Our starting design is a nanobody that lies against small nuclear ribonucleoprotein Sm D3 from Tremellomycetes, with its CDR3 loop running along a target strand.

The target sequence: MANLGVPVKLLHESLGHVITVELKTGEMYRGKLMEAEDSLNIALREITVTARDGRVSQLEQVYIRGSMIRFIIVPDLLANAPM

The starting nanobody: QVQLQESGGGLVQAGGSLRLSCAASGNISRFLAVGWYRQAPGKERELVASIYRNGSTDYADSVKGRFTISRDNAKNTVYLQMNSLKPEDTAVYYCAASRGRMIRVGGELRPLYEYWGQGTQVTVSS

In silico complex, binder last:
């Protein structure tokens, strides 16, 4: 589909920036956004993973299926970010 | 903590115009999205218009062509210009904002509106 939703475009503007993703399992992944597909499949690097019970671990990289995502938190970027 | 305050509501005859203002306590240029919702008596709250951080806008079909959402970053204010008002536009209008959280619903991302104003009444008489 050539006409992407505006929230997906805003996710693409976060490429190269740290984002936080909460999965349906309750785990939180915080890392640098390296890839974002229109289907919401994403790749992160330098990740801190916080488990539902609060346990923290580290990953160098991860690929997350869009279907597993509950929330995405994008950084507080300036309004004049390129399109 | 973000605070939003609506103003500009009132009584107007059908065919008339009003401009609503939403003043924010924080820097609105950093919000992911600001939207206007309305709630008529006995009905669910519905999204009327949104303006996104990148300047894009969306409108409900029922108001498209009549309402315009805009943003003035210097004044830290979002506006809803409402033209050609109809009695069915009568509602309490709420300003709402998302700072960066998006929720995945039905395979799509949508802003999660976390901050809400107190509302301003718009009454359109026939």
């Amino acid at each position: 589909m050539a006409n992407l939703g505006v929230p997906v475009k805003l996710l693409h503007e976060s490429l190269g920036h740290v984002i936080t993703v909460e999965l349906k399992t309750g785990e939180m992944y915080r890392g640098k956004l390296m890839e974002a597909e229109d289907s919401l499949n994403i790749a992160l690097r330098e990740i801190t993973v916080t488990a539902r019970d609060g346990r923290v671990s580290q990953l160098e990289q991860v690929y997350i299926r869009g279907s597993m995502i509950r929330f995405i938190i994008v950084p507080d970027l300036l309004a004049n970010a390129p399109m | 903590q973000v605070q939003l305050q609506e103003s500009g509501g009132g009584l107007v005859q059908a065919g008339g115009s009003l401009r609503l203002s939403c003043a924010a306590s924080g820097n609105i240029s950093r919000f992911l999205a600001v939207g206007w919702y309305r709630q008529a008596p006995g009905k669910e709250r519905e999204l009327v218009a949104s303006i996104y951080r990148n300047g894009s806008t969306d409108y409900a079909d029922s108001v498209k062509g009549r309402f315009t959402i805009s943003r003035d970053n210097a004044k830290n204010t979002v506006y809803l210009q409402m033209n050609s008002l109809k009695p069915e536009d009568t509602a309490v209008y709420y300003c709402a904002a998302s700072r960066g959280r998006m929720i995945r619903v039905g395979g799509e991302l949508r802003p999660l509106y976390e901050y809400w104003g107190q509302g301003t009444q718009v009454t359109v008489s026939s």

Every structure here, and every gain, loss or tie, is a computed estimate rather than a measurement.

The binder's Gly100, Met102 and Arg104 form backbone hydrogen bonds with target Val74, Ile72 and Arg70, while its Arg101, Ile103 and Leu112 gather around target Phe71. CDR2 rests on the target helix carrying Val6, Pro7 and Leu10, and CDR1 reaches the loop around target Asp76. Each mutant is built on, and compared with, the best design so far, which we call the template.

## Mutant 1: Tyr52 and Arg53

We begin with glutamine in place of Tyr52 and methionine in place of Arg53. The tyrosine covers target Val6, Pro7 and Leu10; the arginine touches target Leu77 and hydrogen-bonds to the Pro75 backbone.

Computed binding goes down sharply, and the model cannot place the binder reliably. Losing an aromatic ring over a hydrophobic patch is a plausible cause, but either mutation could be responsible.

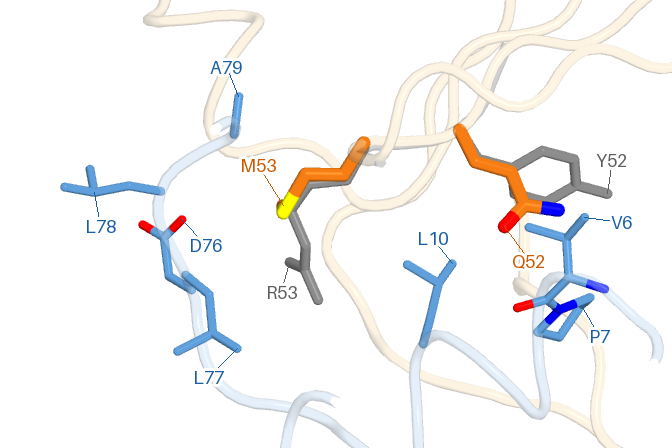
Glutamine and methionine in place of Tyr52 and Arg53, laid onto the template's pose near target Pro7 and Leu77, with old side chains gray, new ones orange and target residues blue. Each close-up shows one of several predicted models, with close polar atoms joined by dashes; the discussion ignores those that don't recur across predictions.

## Mutant 2: Arg101

Next comes histidine in place of Arg101, which lies against target Phe71 and Ile73.

This is predicted to weaken binding. Histidine keeps both partners, but binder Leu112 loses target Phe71 and binder Arg104 loses target Ile69, so the shorter ring may unsettle its neighbours.

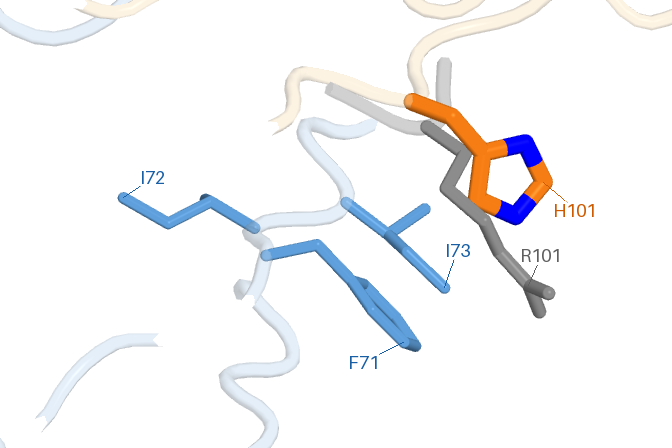
Histidine in place of Arg101, beside target Phe71 and Ile73.

## Mutant 3: Ser29

Now take glycine in place of Ser29, whose backbone hydrogen-bonds to that of target Ala79.

Computed binding is essentially unchanged, and the template stays. Glycine only grazes Ala79, while binder Arg99 gains a salt bridge to target Asp76, perhaps offsetting the lost bond.

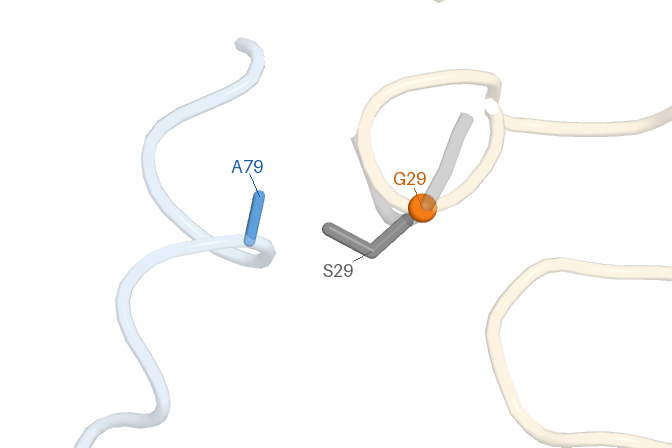
Glycine in place of Ser29, near target Ala79.

## Mutant 4: Asn54

Here we have valine in place of Asn54, which touches target Leu10.

By the score it is a tie, so we keep the template. Valine meets target Lys9 as well as Leu10, and binder Arg53 pairs with target Glu13. But binder Tyr52 and Ser56 lose helix contacts, so gains and losses may cancel.

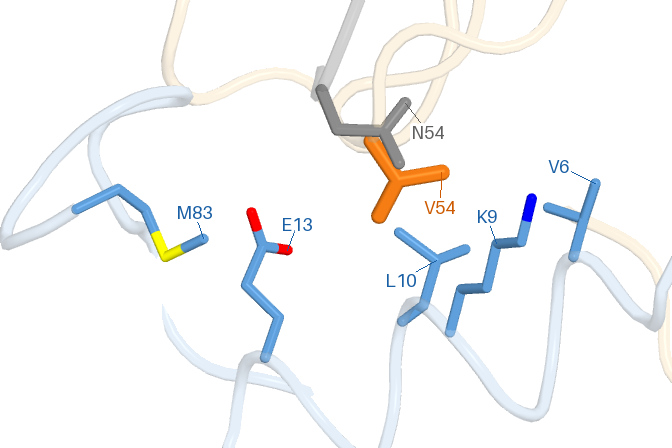
Valine in place of Asn54, with target Lys9, Leu10 and Glu13.

## Mutant 5: Leu112

Consider phenylalanine in place of Leu112, which leans on target Phe71.

The mutant is far more likely to bind, by the model, and becomes the template. The partner is still Phe71, so the gain probably reflects a better fit, one aromatic ring offering another a broad, flat surface.

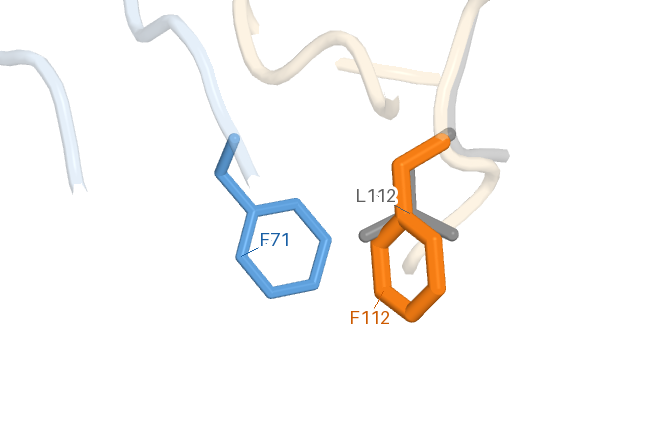
Phenylalanine in place of Leu112, beside target Phe71.

## Mutant 6: Ser29

Back in CDR1, we have phenylalanine in place of Ser29, which in this template just brushes target Leu78.

The mutation is expected to hurt. The ring finds no lasting partner on the target, and may simply leave hydrophobic bulk exposed.

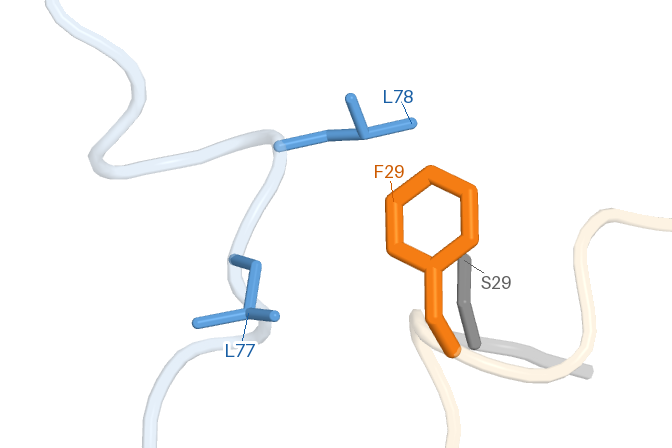
Phenylalanine in place of Ser29, near target Leu77 and Leu78.

## Mutant 7: Arg104

What about isoleucine in place of Arg104? The arginine contacts target Leu40, Gly66 and Ile69 and hydrogen-bonds to the Gly66 and Arg70 backbones, with its charge near target Lys24.

Computed binding goes up, and the mutation joins the template. Isoleucine gives up Gly66 but keeps Leu40, Ile69 and the backbone bond to Arg70. It likely preserves the hydrophobic packing while removing repulsion between positive charges.

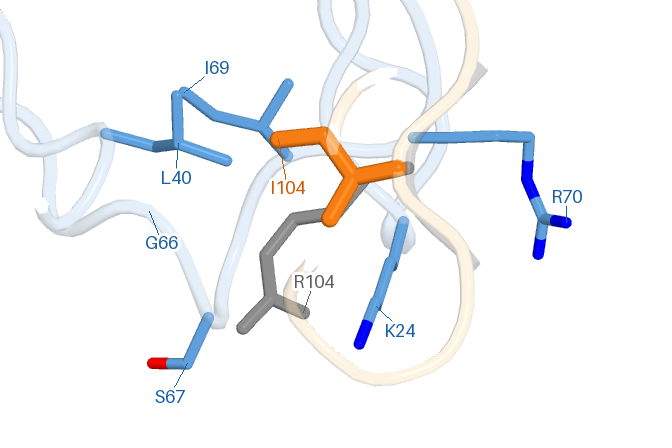
Isoleucine in place of Arg104, among target Lys24, Leu40 and Ile69.

## Mutant 8: Ser29 and Ile104

This mutant has methionine in place of Ser29 and phenylalanine in place of Ile104. The serine is again backbone-bonded to target Ala79, and the isoleucine sits against target Leu40 and Ile69.

The pair is far inferior by the score. Methionine trades the Ala79 bond for contact with target Leu78; phenylalanine keeps Leu40 but loses Ile69. The ring may fit poorly there, though we cannot separate the mutations.

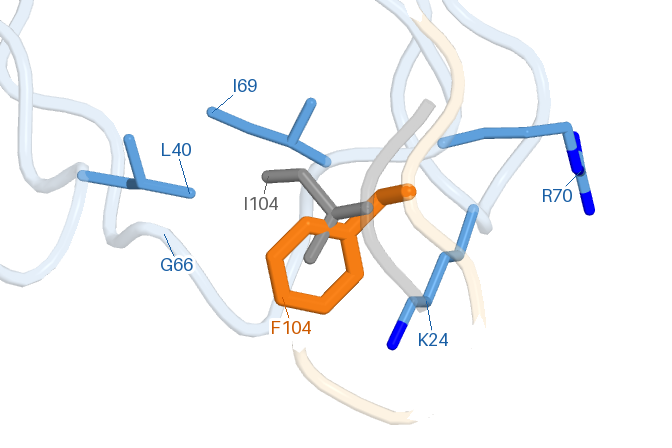
Phenylalanine in place of Ile104, near target Leu40 and Ile69.

## Mutant 9: Leu109 and Phe112

Next we have serine in place of Leu109 and tyrosine in place of Phe112. The leucine nestles among target Pro7, Val8, Leu11 and Leu40, and the phenylalanine meets target Phe71.

Together they are predicted to weaken binding greatly. The binder adopts a different pose, with serine hydrogen-bonded to the backbone of target Gly5 and tyrosine against target Ile73. A small polar residue probably cannot replace leucine's hydrophobic anchor, although tyrosine's hydroxyl may also contribute.

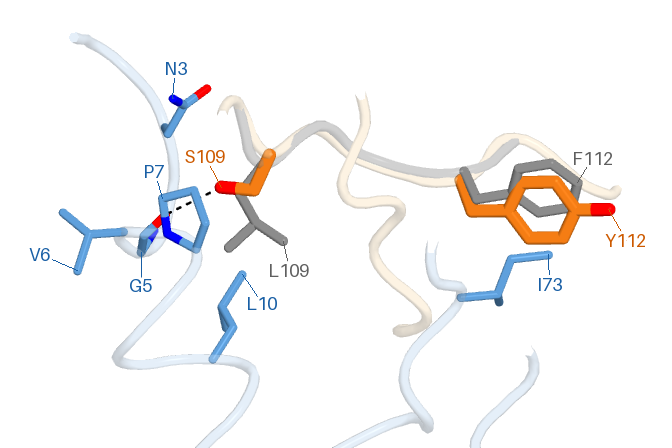
Serine and tyrosine in place of Leu109 and Phe112, with the old binder laid onto the new pose near target Gly5 and Ile73.

## Mutant 10: Met102

Now take valine in place of Met102, which reaches target Pro7, Leu11 and Val74 and pairs with the Ile72 backbone.

By the model, this mutant is much less likely to bind, and no dependable pose emerges. Valine is presumably too short to bridge the target's helix and strand.

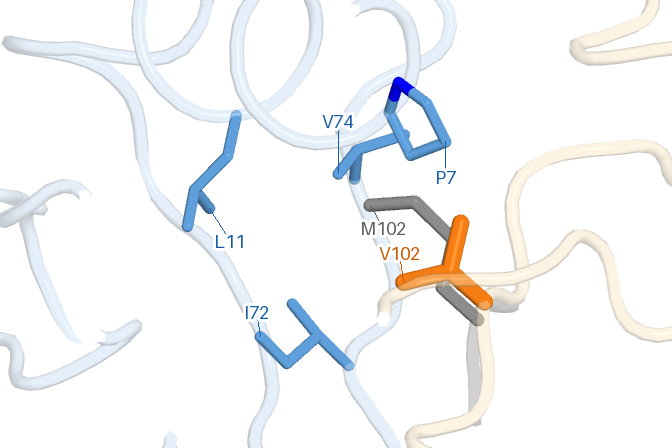
Valine in place of Met102, with target Pro7, Leu11 and Val74.

## Mutant 11: Arg53 and Arg101

Here are phenylalanine in place of Arg53 and leucine in place of Arg101. The first arginine contacts target Leu77, Ala79 and the Pro75 backbone. The second, besides touching target Phe71 and Ile73, has a salt bridge to target Glu22 in this template.

Computed binding falls steeply. Phenylalanine settles on target Leu10 and Leu78, while binder Tyr52 and Asn54 lose Leu10. Leucine keeps Phe71 and Ile73 but cannot pair with Glu22. The new hydrophobic contacts apparently fail to repay the lost polar ones.

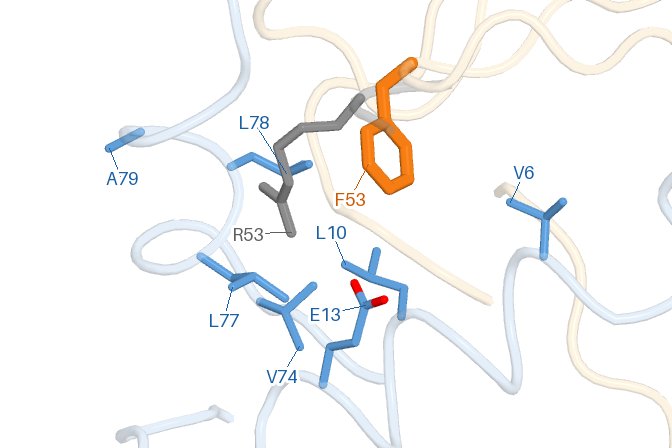
Phenylalanine in place of Arg53, near target Leu10 and Leu78.

## Mutant 12: Ser56 and Arg101

This time it is proline in place of Ser56, which touches target Val6, and tyrosine in place of Arg101, the partner of target Glu22, Phe71 and Ile73.

The combination is expected to hurt badly. Proline keeps Val6, but tyrosine holds only Ile73. Either those lost contacts or proline's constraint on the backbone could be to blame.

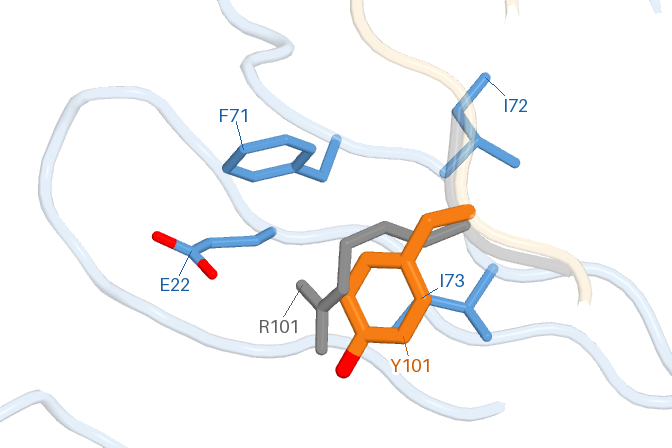
Tyrosine in place of Arg101, with target Glu22, Phe71 and Ile73.

## Mutant 13: Ile103

Consider valine in place of Ile103, another neighbour of target Phe71.

The model predicts much weaker binding. Valine hardly reaches Phe71, binder Phe112 loses that ring, and binder Ile104 loses its backbone bond to target Arg70. Isoleucine's extra carbon seems to support the whole cluster.

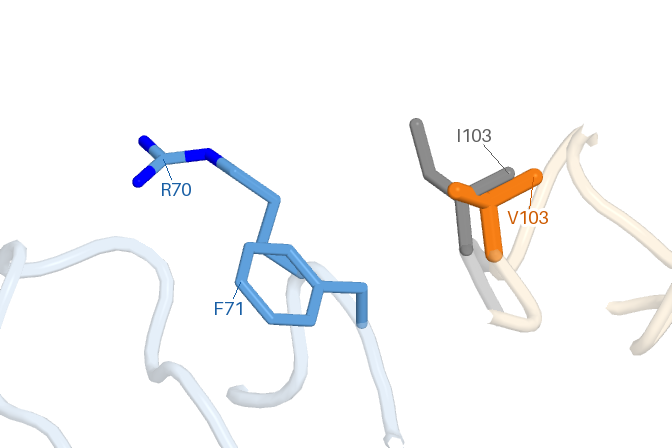
Valine in place of Ile103, beside target Arg70 and Phe71.

## Mutant 14: Leu109

We turn to methionine in place of Leu109, amid target Pro7, Val8, Leu11 and Leu40.

By the score, this is far inferior. Methionine touches the same residues, and although binder Arg101 loses its bridge to target Glu22, the contacts do not readily explain so large a drop.

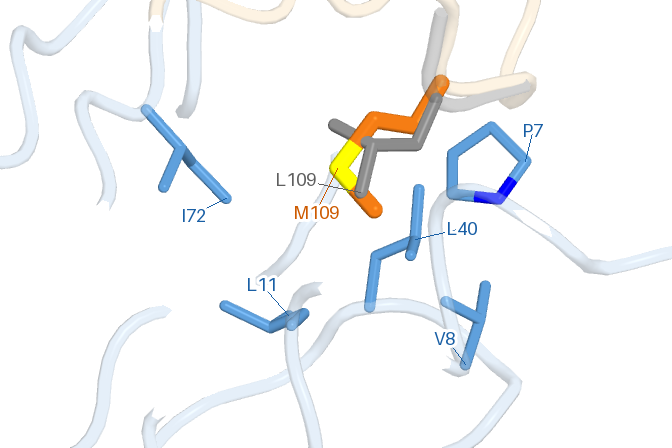
Methionine in place of Leu109, among target Pro7, Val8, Leu11 and Leu40.

## Mutant 15: Arg101

What about serine in place of Arg101, which spans target Glu22, Phe71 and Ile73?

Computed binding goes down. Serine retains only Phe71, probably lacking the reach and charge for the rest.

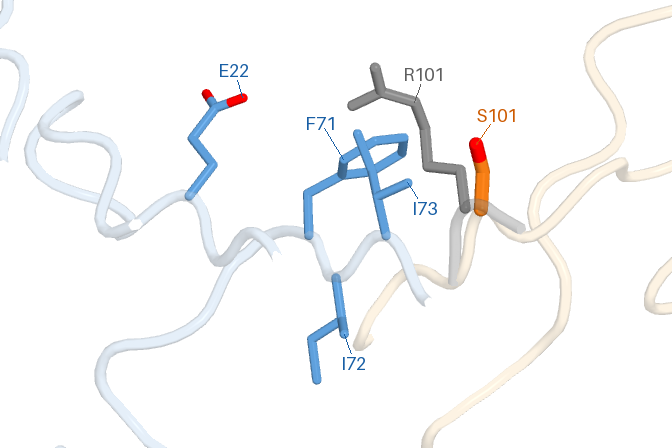
Serine in place of Arg101, near target Glu22, Phe71 and Ile73.

## Mutant 16: Gly100 and Arg101

Now we have arginine in place of Gly100 and lysine in place of Arg101. The glycine offers only a backbone bond to target Val74; the old arginine contacts target Glu22, Phe71 and Ile73.

The pair is predicted to strengthen binding and is carried forward. The new arginine keeps the backbone pairing, adds a hydrogen bond to the Val74 backbone, and lies across target Ile73, Val74 and Asp76. Lysine holds only Phe71, and binder Arg30 loses Asp76. The added contacts may outweigh these losses, but neither mutation is tested alone.

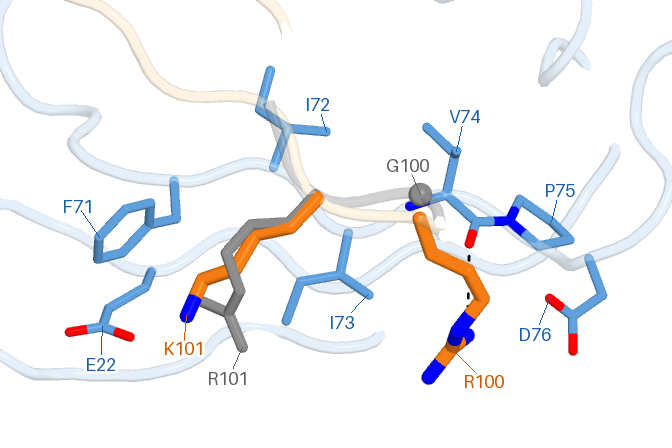
Arginine and lysine in place of Gly100 and Arg101, along target Phe71, Ile73, Val74 and Asp76.

## What the predictions favor

That mutant is our best overall, far superior to the start by the score, with a confidently modelled interface. Its new residues are Arg100, Lys101, Ile104 and Phe112.

The final sequence: QVQLQESGGGLVQAGGSLRLSCAASGNISRFLAVGWYRQAPGKERELVASIYRNGSTDYADSVKGRFTISRDNAKNTVYLQMNSLKPEDTAVYYCAASRRKMIIVGGELRPFYEYWGQGTQVTVSS

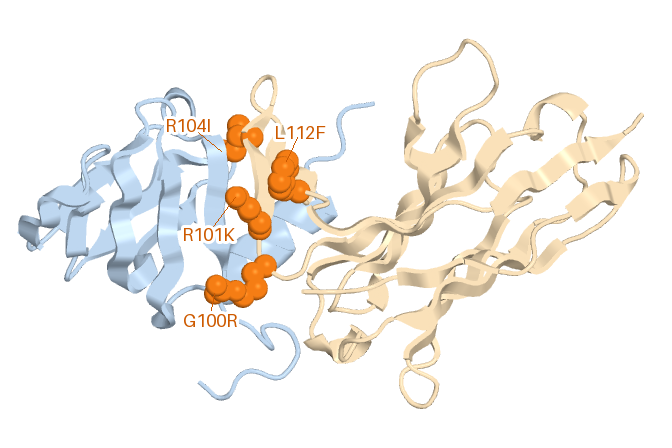
The final complex, with the target pale blue, the binder pale orange and side chains that differ from the start as orange spheres.

The predictions favor a CDR3 that pairs its backbone with the target strand from Arg70 to Val74 and surrounds it with well-fitted hydrophobic side chains. On the binder, that means Ile103 and aromatic Phe112 against target Phe71, a long Met102 reaching the helix, Leu109 among target Pro7, Val8, Leu11 and Leu40, and uncharged Ile104 against target Leu40 and Ile69. Long, positive side chains at binder positions 100 and 101 are favored as a pair. In CDR2, Tyr52 and Arg53 seem worth keeping, though they change only in double mutants.

Binder position 29 tolerates glycine and position 54 valine. The predictions argue against phenylalanine at 29, histidine or serine at 101, positive charge beside target Lys24, and shorter side chains at binder positions 102 and 103. Hydrophobic character alone appears insufficient, since even methionine in place of Leu109 carries a large predicted cost.